# Nanobody design against a bacterial putative addiction module antidote protein

The site on this putative addiction module antidote protein posed a mixed chemical problem. Its helices presented aromatic and aliphatic side chains beside charged ones, and acidic loops and an extended N-terminal segment lay nearby. A binder had to cover the nonpolar surface while giving the surrounding polar groups either partners or access to water.

Target sequence: MNVTTKHDDWLSEQLKDANFAAEYLNAASEDDDPKTYLTALRKVVDARGGMASTAEKAHLSRETLYRTLSTRGNPTIRTLNAVLKATGLKFAVTAH

Starting nanobody (VHH): QVQLVESGGGMVQPGGSLRLSCAASGFTFSDDDMSWVRRAPGKGPEWVSYIFKRSNATIYADSVKGRFTISRDNAKNTLYLQMNSLKPEDTALYYCAREEDTLIGWKMYWGQGTQVTVSS

The two are predicted to dock like this:
């Protein structure tokens, strides 16, 4: 049995690609449980600059960003947009 | 102890189908996202498909979209990969992968793999 850690695992490497990261987040949003999206967003942040850099670009403390993206978090639309922008993404709505 | 046991590989001709299974134990299967990763001869690992823990949400590598289907049966702790319209370039060792979110980061677990060989 094989084990890797953060930054060396396959998902983390794929999330560095912006198109894959967007596809990953869009798939996570299909779950009715918002914790699924927040967990996915945290993985994207970790892969695409890290919590400290993202917090700086979003004008949040690291502690606030960690709490906001936790499974109990409830980010505002402003915070969500700032985090996505800091990771090279943006929120978009599509028709079916 | 976390265990992931892949099965269902074999030799098939181009255009054929195979169904891979992964029996999981040693963790709460329904709490974790799962994926399939493959390693072709002489190449590094290539992500194939991903499935979210509590939804039917799935994502696929472009090279397999429309041909492969990932699914899970949380009651049986089993992950599946249905592979249709197989091509020689699908020849690889296929691994079932579990991603664990820990307090200090992520750990990815995978088993020994099951060999898929597609040739005339």
């Amino acid at each position: 049995m094989n084990v890797t850690t953060k930054h060396d695992d396959w998902l983390s490497e794929q999330l560095k690609d912006a198109n894959f990261a967007a596809e990953y987040l869009n798939a996570a949003s299909e779950d009715d449980d918002p914790k699924t999206y927040l967990t996915a967003l945290r993985k994207v942040v970790d892969a695409r600059g890290g919590m400290a850099s993202t917090a700086e670009k979003a004008h949040l403390s690291r502690e606030t960003l960690y709490r906001t993206l936790s499974t109990r978090g409830n980010p505002t639309i402003r915070t969500l947009n700032a985090v996505l922008k800091a990771t090279g993404l943006k929120f978009a709505v599509t028709a079916h | 102890q976390v265990q992931l046991v892949e099965s269902g590989g074999g030799m098939v001709q181009p255009g054929g189908s195979l169904r891979l299974s992964c029996a999981a134990s040693g963790f709460t299967f329904s709490d974790d996202d799962m994926s399939w990763v493959r390693r072709a001869p002489g190449k590094g690992p290539e992500w194939v498909s991903y499935i979210f823990k509590r939804s039917n949400a799935t994502i696929y590598a472009d090279s397999v979209k429309g041909r492969f289907t990932i699914s899970r049966d949380n009651a049986k702790n089993t992950l599946y990969l249905q592979m249709n319209s197989l091509k020689p370039e699908d020849t690889a060792l296929y691994y079932c992968a579990r991603e664990e979110d820990t307090l200090i980061g992520w750990k990815m677990y995978w088993g020994q793999g099951t060999q898929v060989t597609v040739s005339s």

All structures and binding outcomes here were computational estimates, and none was measured. Numbering is sequential along each chain and follows no antibody scheme. Residues belong to the nanobody unless assigned to the target.

## 1. Positions 53 and 54

Tyrosine in place of Lys53, with lysine in place of Arg54, ranked lower than the starting design. In CDR2, Lys53 had only grazed target Thr36, while Arg54 had formed a salt bridge with target Asp33. The mutant could not be placed reliably, so whether lysine preserved that pairing was unknown.

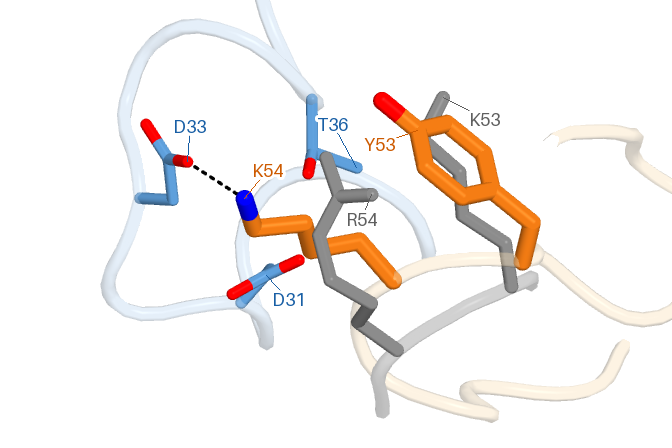
Tyrosine in place of Lys53 and lysine in place of Arg54, with old side chains gray, new ones orange, and target Asp31, Asp33 and Thr36 blue. These views use one predicted model apiece and draw its polar contacts as dashes; the text counts only contacts that most of the models share.

## 2. Positions 50 and 55

Phenylalanine in place of Tyr50 and aspartate in place of Ser55 were predicted to destabilize the complex greatly. Tyr50 had rested against target Leu11 and Tyr24 and hydrogen-bonded to target Lys43, and Ser55 had touched target Asp31. No dependable pose emerged, but removing the hydroxyl and setting one acid beside another were both plausible costs.

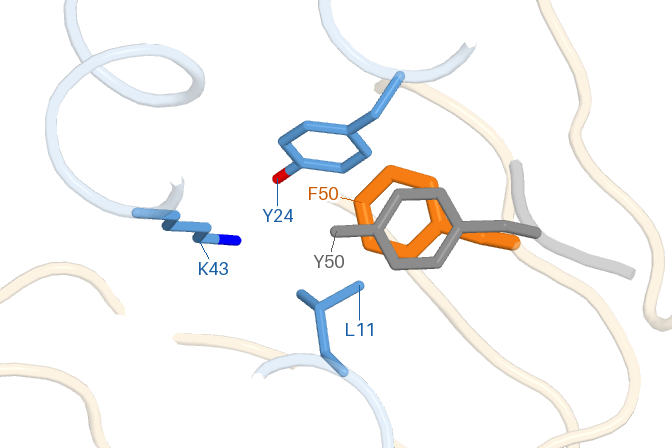
Phenylalanine in place of Tyr50, with target Leu11, Tyr24 and Lys43.

## 3. Positions 54, 99 and 109

A mutant with lysine in place of Arg54, proline in place of Glu99 and isoleucine in place of Tyr109 ranked far lower than the start. Arg54 and Glu99 had formed salt bridges with target Asp33 and Lys43, respectively, and Tyr109 had covered target Met1 and Val3. Proline may have distorted CDR3, although the pose was too uncertain to show the new contacts.

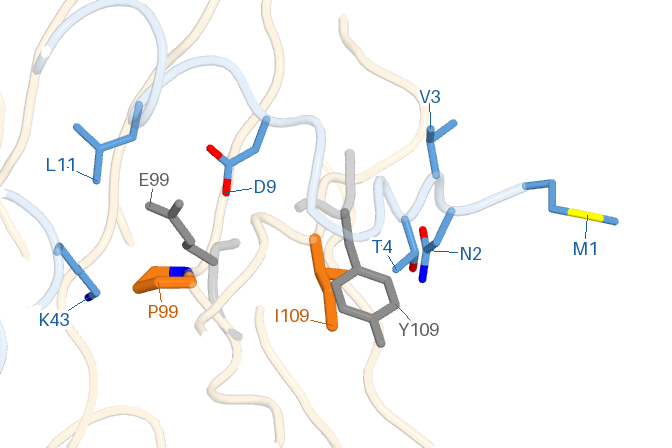
Proline in place of Glu99 and isoleucine in place of Tyr109, with target Met1, Val3, Asp9, Leu11 and Lys43.

## 4. Positions 56 and 99

Lysine in place of Asn56 and isoleucine in place of Glu99 ranked higher, making this mutant the current lead. Neither residue at 56 made a persistent contact. Glu99 had touched target Leu11 and paired with target Lys43, but it also lay near the like charge of target Asp9. Ile99 merely brushed target Lys43, which lost its bonds to the nanobody's Asp33 and Tyr50. Meanwhile, Arg54 gained a salt bridge with target Asp31. Relief of repulsion may have outweighed the lost bonds, though neither mutation was tested alone.

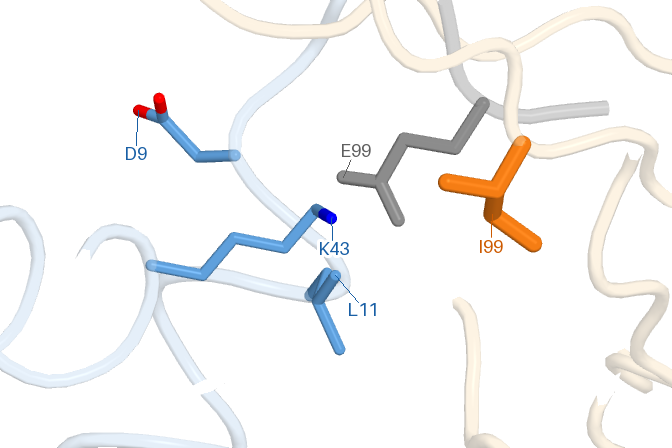
Isoleucine in place of Glu99, with target Asp9, Leu11 and Lys43.

## 5. Positions 101 and 108

Glutamate in place of Asp101 and tryptophan in place of Met108 were inferior to the current lead by the score. The longer acid switched its salt bridge from target Lys43 to target Arg42. Trp108 kept methionine's contact with target Trp10, reached target Leu11 and hydrogen-bonded to target Asp8. These added contacts did not explain the decline.

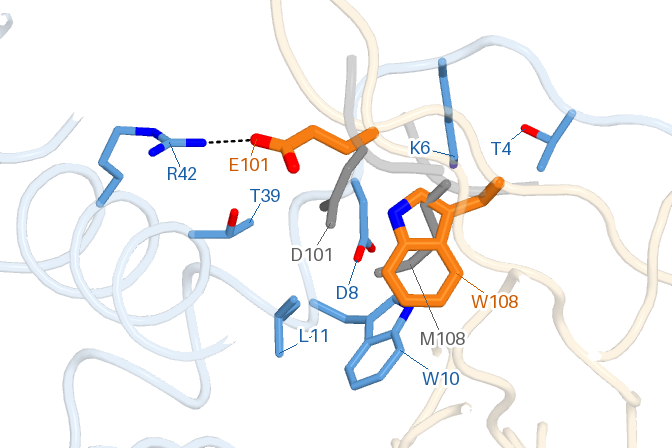
Glutamate in place of Asp101 and tryptophan in place of Met108, with target Asp8, Trp10, Leu11 and Arg42.

## 6. Positions 104 and 108

Phenylalanine in place of Ile104 and threonine in place of Met108 were predicted to stabilize the complex, and both were carried forward. Position 104 had no lasting contact before or after. Thr108 gave up methionine's packing against target Trp10 and only skimmed target Asn2, Val3 and Thr4. Framework Trp110 now reached target Trp10, perhaps because the smaller residue left it room.

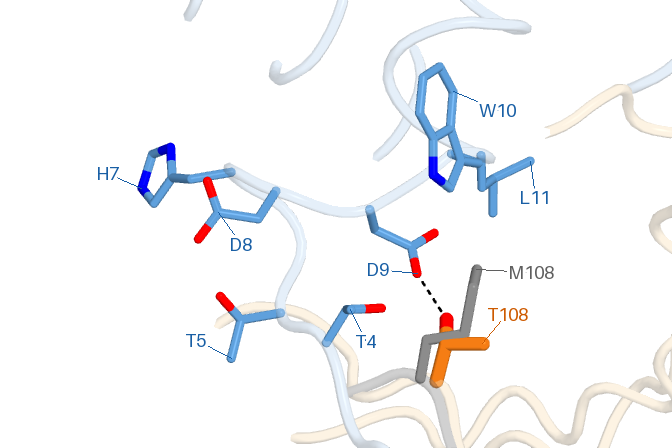
Threonine in place of Met108, with target Thr4, His7 and Trp10.

## 7. Positions 59 and 109

With tryptophan in place of Ile59 and isoleucine in place of Tyr109, the design ranked lower. Trp59 covered the same helical patch as isoleucine, target Phe20, Glu23, Tyr24 and Ala27, so its bulk found no new partner. Position 109 lost contact with target Val3, and Arg54 lost its salt bridge to target Asp31. Either loss could have contributed.

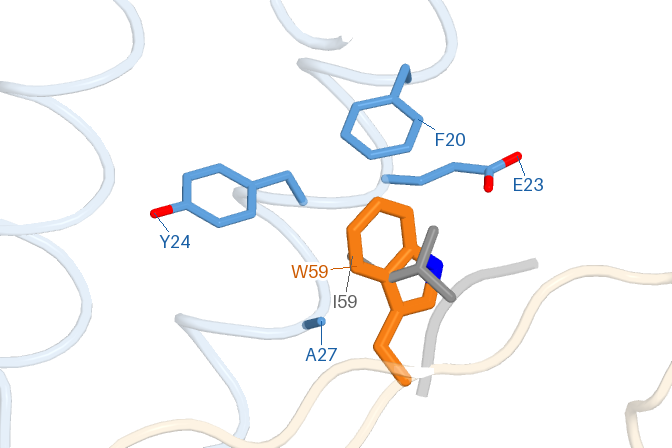
Tryptophan in place of Ile59, with target Phe20, Glu23, Tyr24 and Ala27.

## 8. Positions 55 and 109

Tyrosine in place of Ser55 and glutamine in place of Tyr109 were far inferior by the score. Serine had fitted against target Glu30 and Asp31, whereas Tyr55 found no regular partner, possibly because the ring was too large there. Gln109 replaced packing against target Val3 with glancing contacts to target Asn2 and Val3.

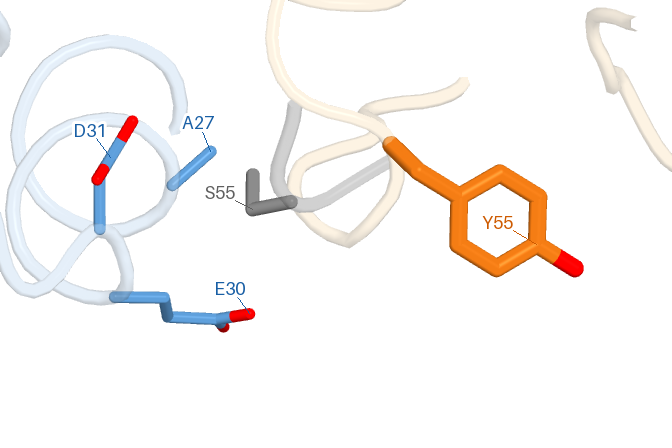
Tyrosine in place of Ser55, with target Ala27, Glu30 and Asp31.

## 9. Positions 103, 106 and 107

Glycine in place of Leu103, serine in place of Trp106 and glutamate in place of Lys107 ranked higher, and this mutant became the current lead. Leu103 and Lys107 had lacked stable contacts. In a shifted pose, the Gly103 backbone hydrogen-bonded to target Lys43, and Glu107 formed a salt bridge with target Lys6, despite lying near target Asp8. Ser106 retained tryptophan's contact with target Leu11 but not those with target Ser12 and Lys43.

Framework Val2 and Leu4 also gained backbone hydrogen bonds to target Thr4. A less bulky, more flexible CDR3 may have allowed the new fit, but the three mutations could not be credited separately.

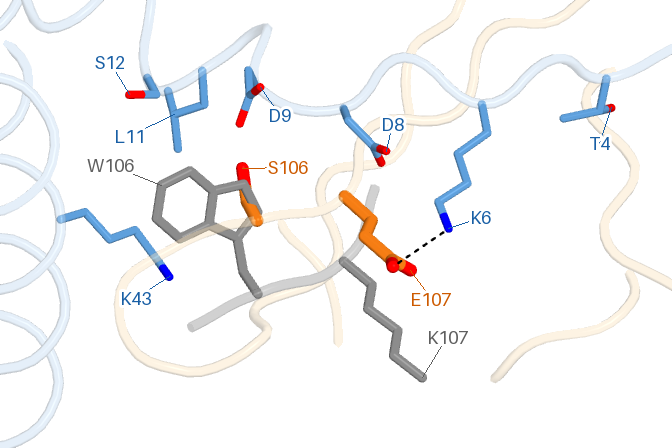
Serine in place of Trp106 and glutamate in place of Lys107, with target Lys6, Asp8, Leu11, Ser12 and Lys43.

## 10. Positions 103, 104 and 108

Aspartate in place of Gly103, tyrosine in place of Phe104 and arginine in place of Thr108 were predicted to destabilize the complex severely. In the current lead, Phe104 had settled against target Arg42, Asp46, Met51 and Tyr66. Tyr104 held none of these contacts, and the backbone bonds from positions 103 and 105 to target Lys43 disappeared. Arg108 kept the backbone bond to target His7 but stopped packing against it. The loop apparently could not keep its fit with these larger, more polar residues.

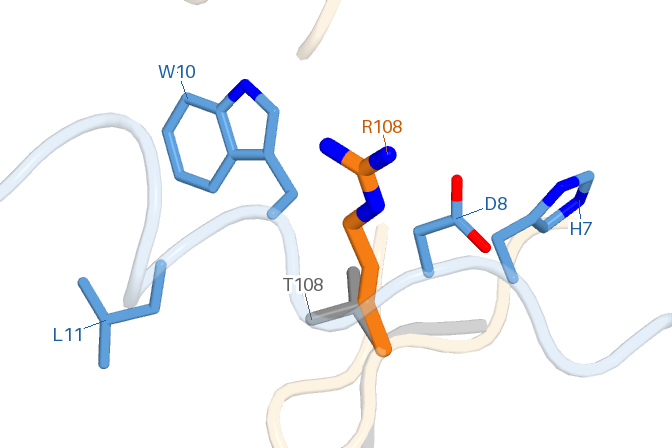
Arginine in place of Thr108, with target His7, Asp8, Trp10 and Leu11.

## 11. Positions 54, 55 and 57

Serine in place of Arg54, glycine in place of Ser55 and serine in place of Ala57 left the ranking essentially unchanged, and the current lead stayed. Arginine's salt bridges to target Asp31 and Asp32 gave way to a serine hydrogen bond with the former, and Gly55 lost contact. Ser57 bonded to the backbone of target Ala27 and Asp31, while Lys56 paired with target Asp32. The new polar contacts seemed to offset the losses.

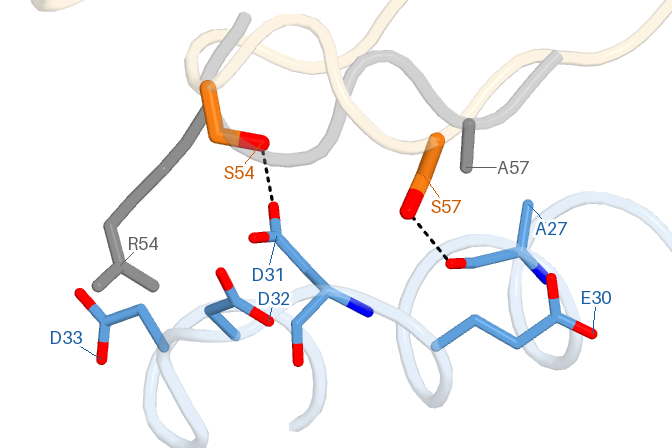
Serine in place of both Arg54 and Ala57, with target Ala27, Glu30, Asp31 and Asp32.

## 12. Positions 52 and 59

The mutant carrying leucine in place of Phe52 and valine in place of Ile59 ranked far lower. Leu52 kept target Ala27 and Ala28 but lost target Tyr24 and Thr36. Val59 touched target Phe20 and Glu23, no longer reaching target Tyr24 or Ala27. Both smaller side chains thus withdrew from the same tyrosine, suggesting that this helix needed nonpolar groups with enough reach.

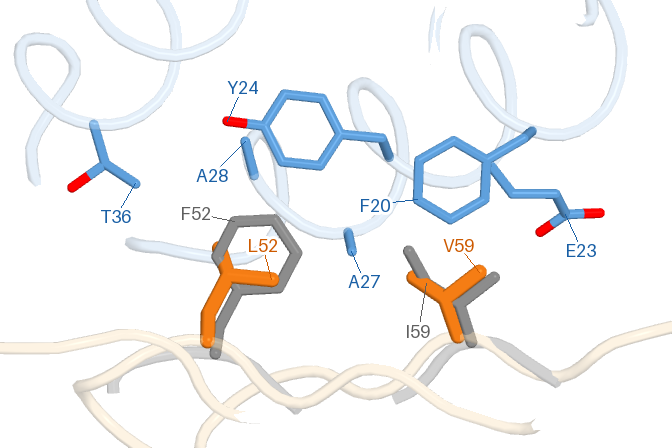
Leucine in place of Phe52 and valine in place of Ile59, with target Phe20, Glu23, Tyr24, Ala27, Ala28 and Thr36.

## 13. Positions 57 and 99

Threonine in place of Ala57 and valine in place of Ile99 proved inferior by the score. Position 57 still lay against target Ala27 and Glu30, and position 99 still only grazed target Leu11. Ser55 lost target Asp31, while Lys56 gained a salt bridge to target Asp32. These exchanges offered no clear explanation.

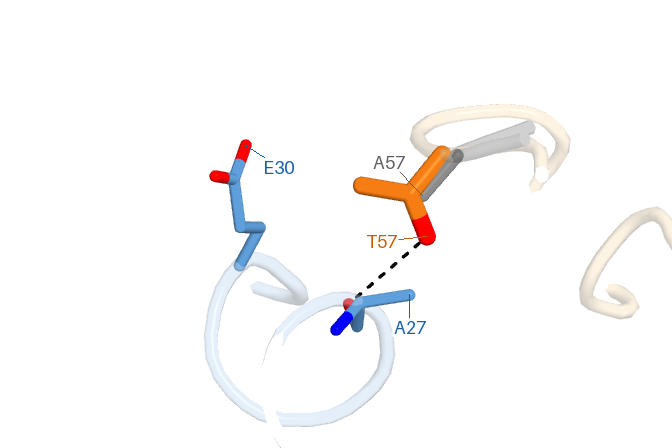
Threonine in place of Ala57, with target Ala27 and Glu30.

## 14. Positions 50, 54 and 109

Phenylalanine in place of Tyr50, tyrosine in place of Arg54 and histidine in place of Tyr109 were predicted to destabilize the complex markedly. Phe50 still met target Tyr24, and His109 still met target Thr4 and Lys6. However, neutral Tyr54 could not maintain the salt bridges to target Asp31 and Asp32, and Val2 and Leu4 lost their bonds to target Thr4. Since mutant 11 had tolerated losing Arg54, the cost may have come from a lack of compensating contacts or from the framework losses.

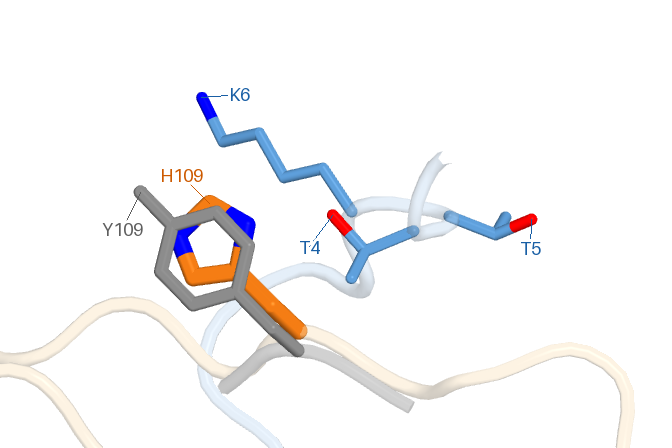
Histidine in place of Tyr109, with target Thr4, Thr5 and Lys6.

## 15. Positions 58 and 59

Tryptophan in place of Thr58, together with tyrosine in place of Ile59, ranked lower. Threonine had scarcely reached target Ala27, but Trp58 spread over target Phe20, Glu23, Tyr24 and Ala27. It took over isoleucine's patch, leaving Tyr59 only target Phe20. The framework lost its backbone bonds to target Thr4, and Val37 left target Trp10, so local bulk may have disturbed distant contacts.

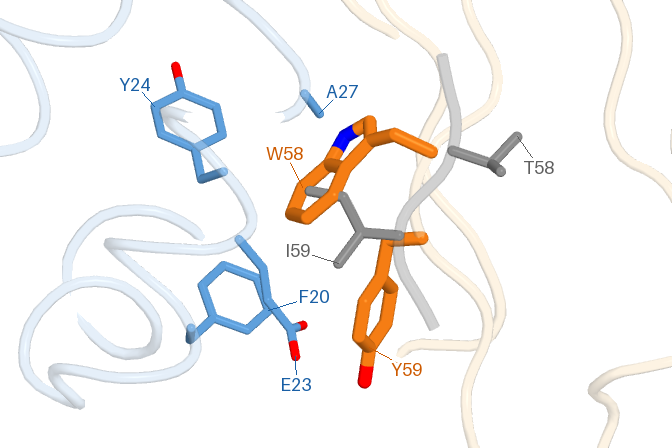
Tryptophan in place of Thr58 and tyrosine in place of Ile59, with target Phe20, Glu23, Tyr24 and Ala27.

## 16. Positions 58 and 108

Pairing tryptophan in place of Thr58 with asparagine in place of Thr108 gave a design inferior by the score. This time Trp58, like threonine, hardly reached target Ala27. Asn108 kept the backbone bond to target His7 and added a hydrogen bond to the backbone of target Leu11, but it no longer packed against the histidine. That loss may have mattered, as may the broken bond between Gly105 and target Lys43.

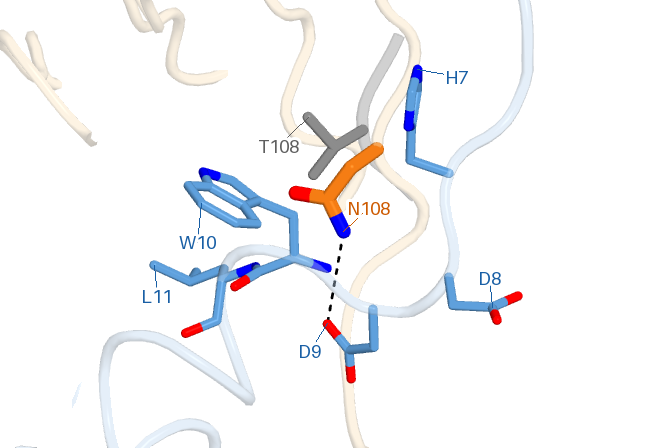
Asparagine in place of Thr108, with target His7, Trp10 and Leu11.

## 17. Positions 108 and 109

Histidine in place of Thr108 and glutamate in place of Tyr109 were predicted to destabilize the complex. His108 gained a hydrogen bond to target Asp9 but lost packing against target His7. Glu109 kept target Lys6 and released target Thr4, which also lost its bonds to Val2 and Leu4. New contacts around target Trp10 apparently did not compensate.

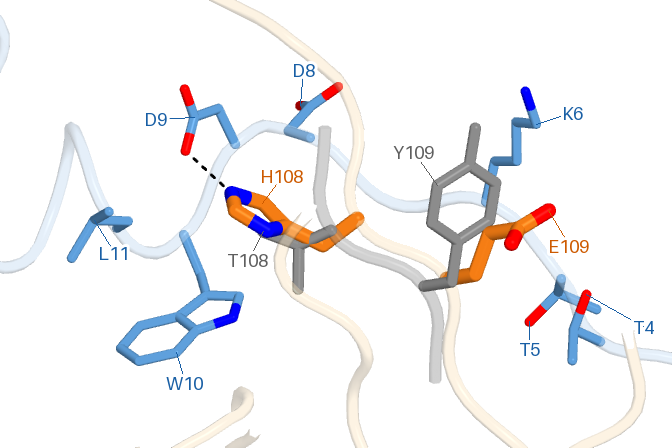
Histidine in place of Thr108 and glutamate in place of Tyr109, with target Thr4, Lys6, Asp9 and Trp10.

## What the predictions favored

Mutant 9 was the best design, ranking far higher than the start with a confidently predicted interface. It had accumulated Lys56, Ile99, Gly103, Phe104, Ser106, Glu107 and Thr108.

Final sequence: QVQLVESGGGMVQPGGSLRLSCAASGFTFSDDDMSWVRRAPGKGPEWVSYIFKRSKATIYADSVKGRFTISRDNAKNTLYLQMNSLKPEDTALYYCARIEDTGFGSETYWGQGTQVTVSS

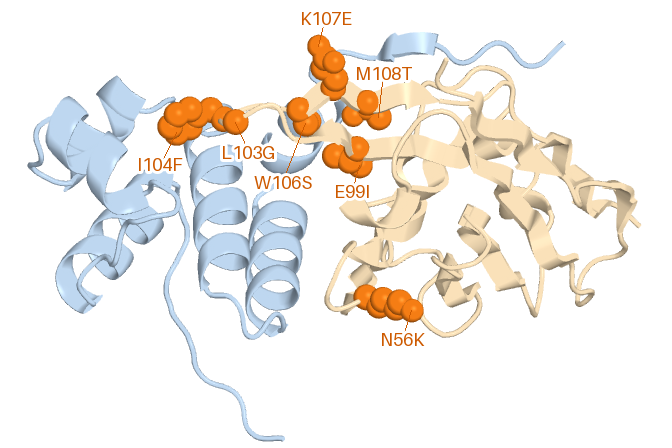
The final complex, with the target pale blue, the nanobody pale orange and side chains differing from the start as orange spheres.

Along the target's N-terminal segment, the predictions favored backbone hydrogen bonds from Val2 and Leu4 to target Thr4, Trp110 to target Thr5, and Thr108 to target His7. Acidic Glu107 and aromatic Tyr109 met target Lys6, while nonpolar Val37, Pro45 and Trp110 surrounded target Trp10. Compact threonine was preferred at 108, even over residues that added hydrogen bonds.

Around target Tyr24, the favored arrangement was aromatic Tyr50 and Phe52 with medium-sized Ile59. The target's acidic loop accepted either Arg54 or small hydrogen-bond donors supported by Lys56. In CDR3, Asp101 and the backbones of Gly103 and Gly105 engaged target Lys43, Phe104 supplied a ring against target Met51 and Tyr66, and uncharged Ile99 avoided repelling target Asp9.

The predictions argued against shrinking 52 and 59 together, placing large rings at 55, 58 or 59, making 103 and 104 more polar, and replacing Tyr50 or Tyr109. Because the mutations always came in groups, each preference at a single position remained an inference.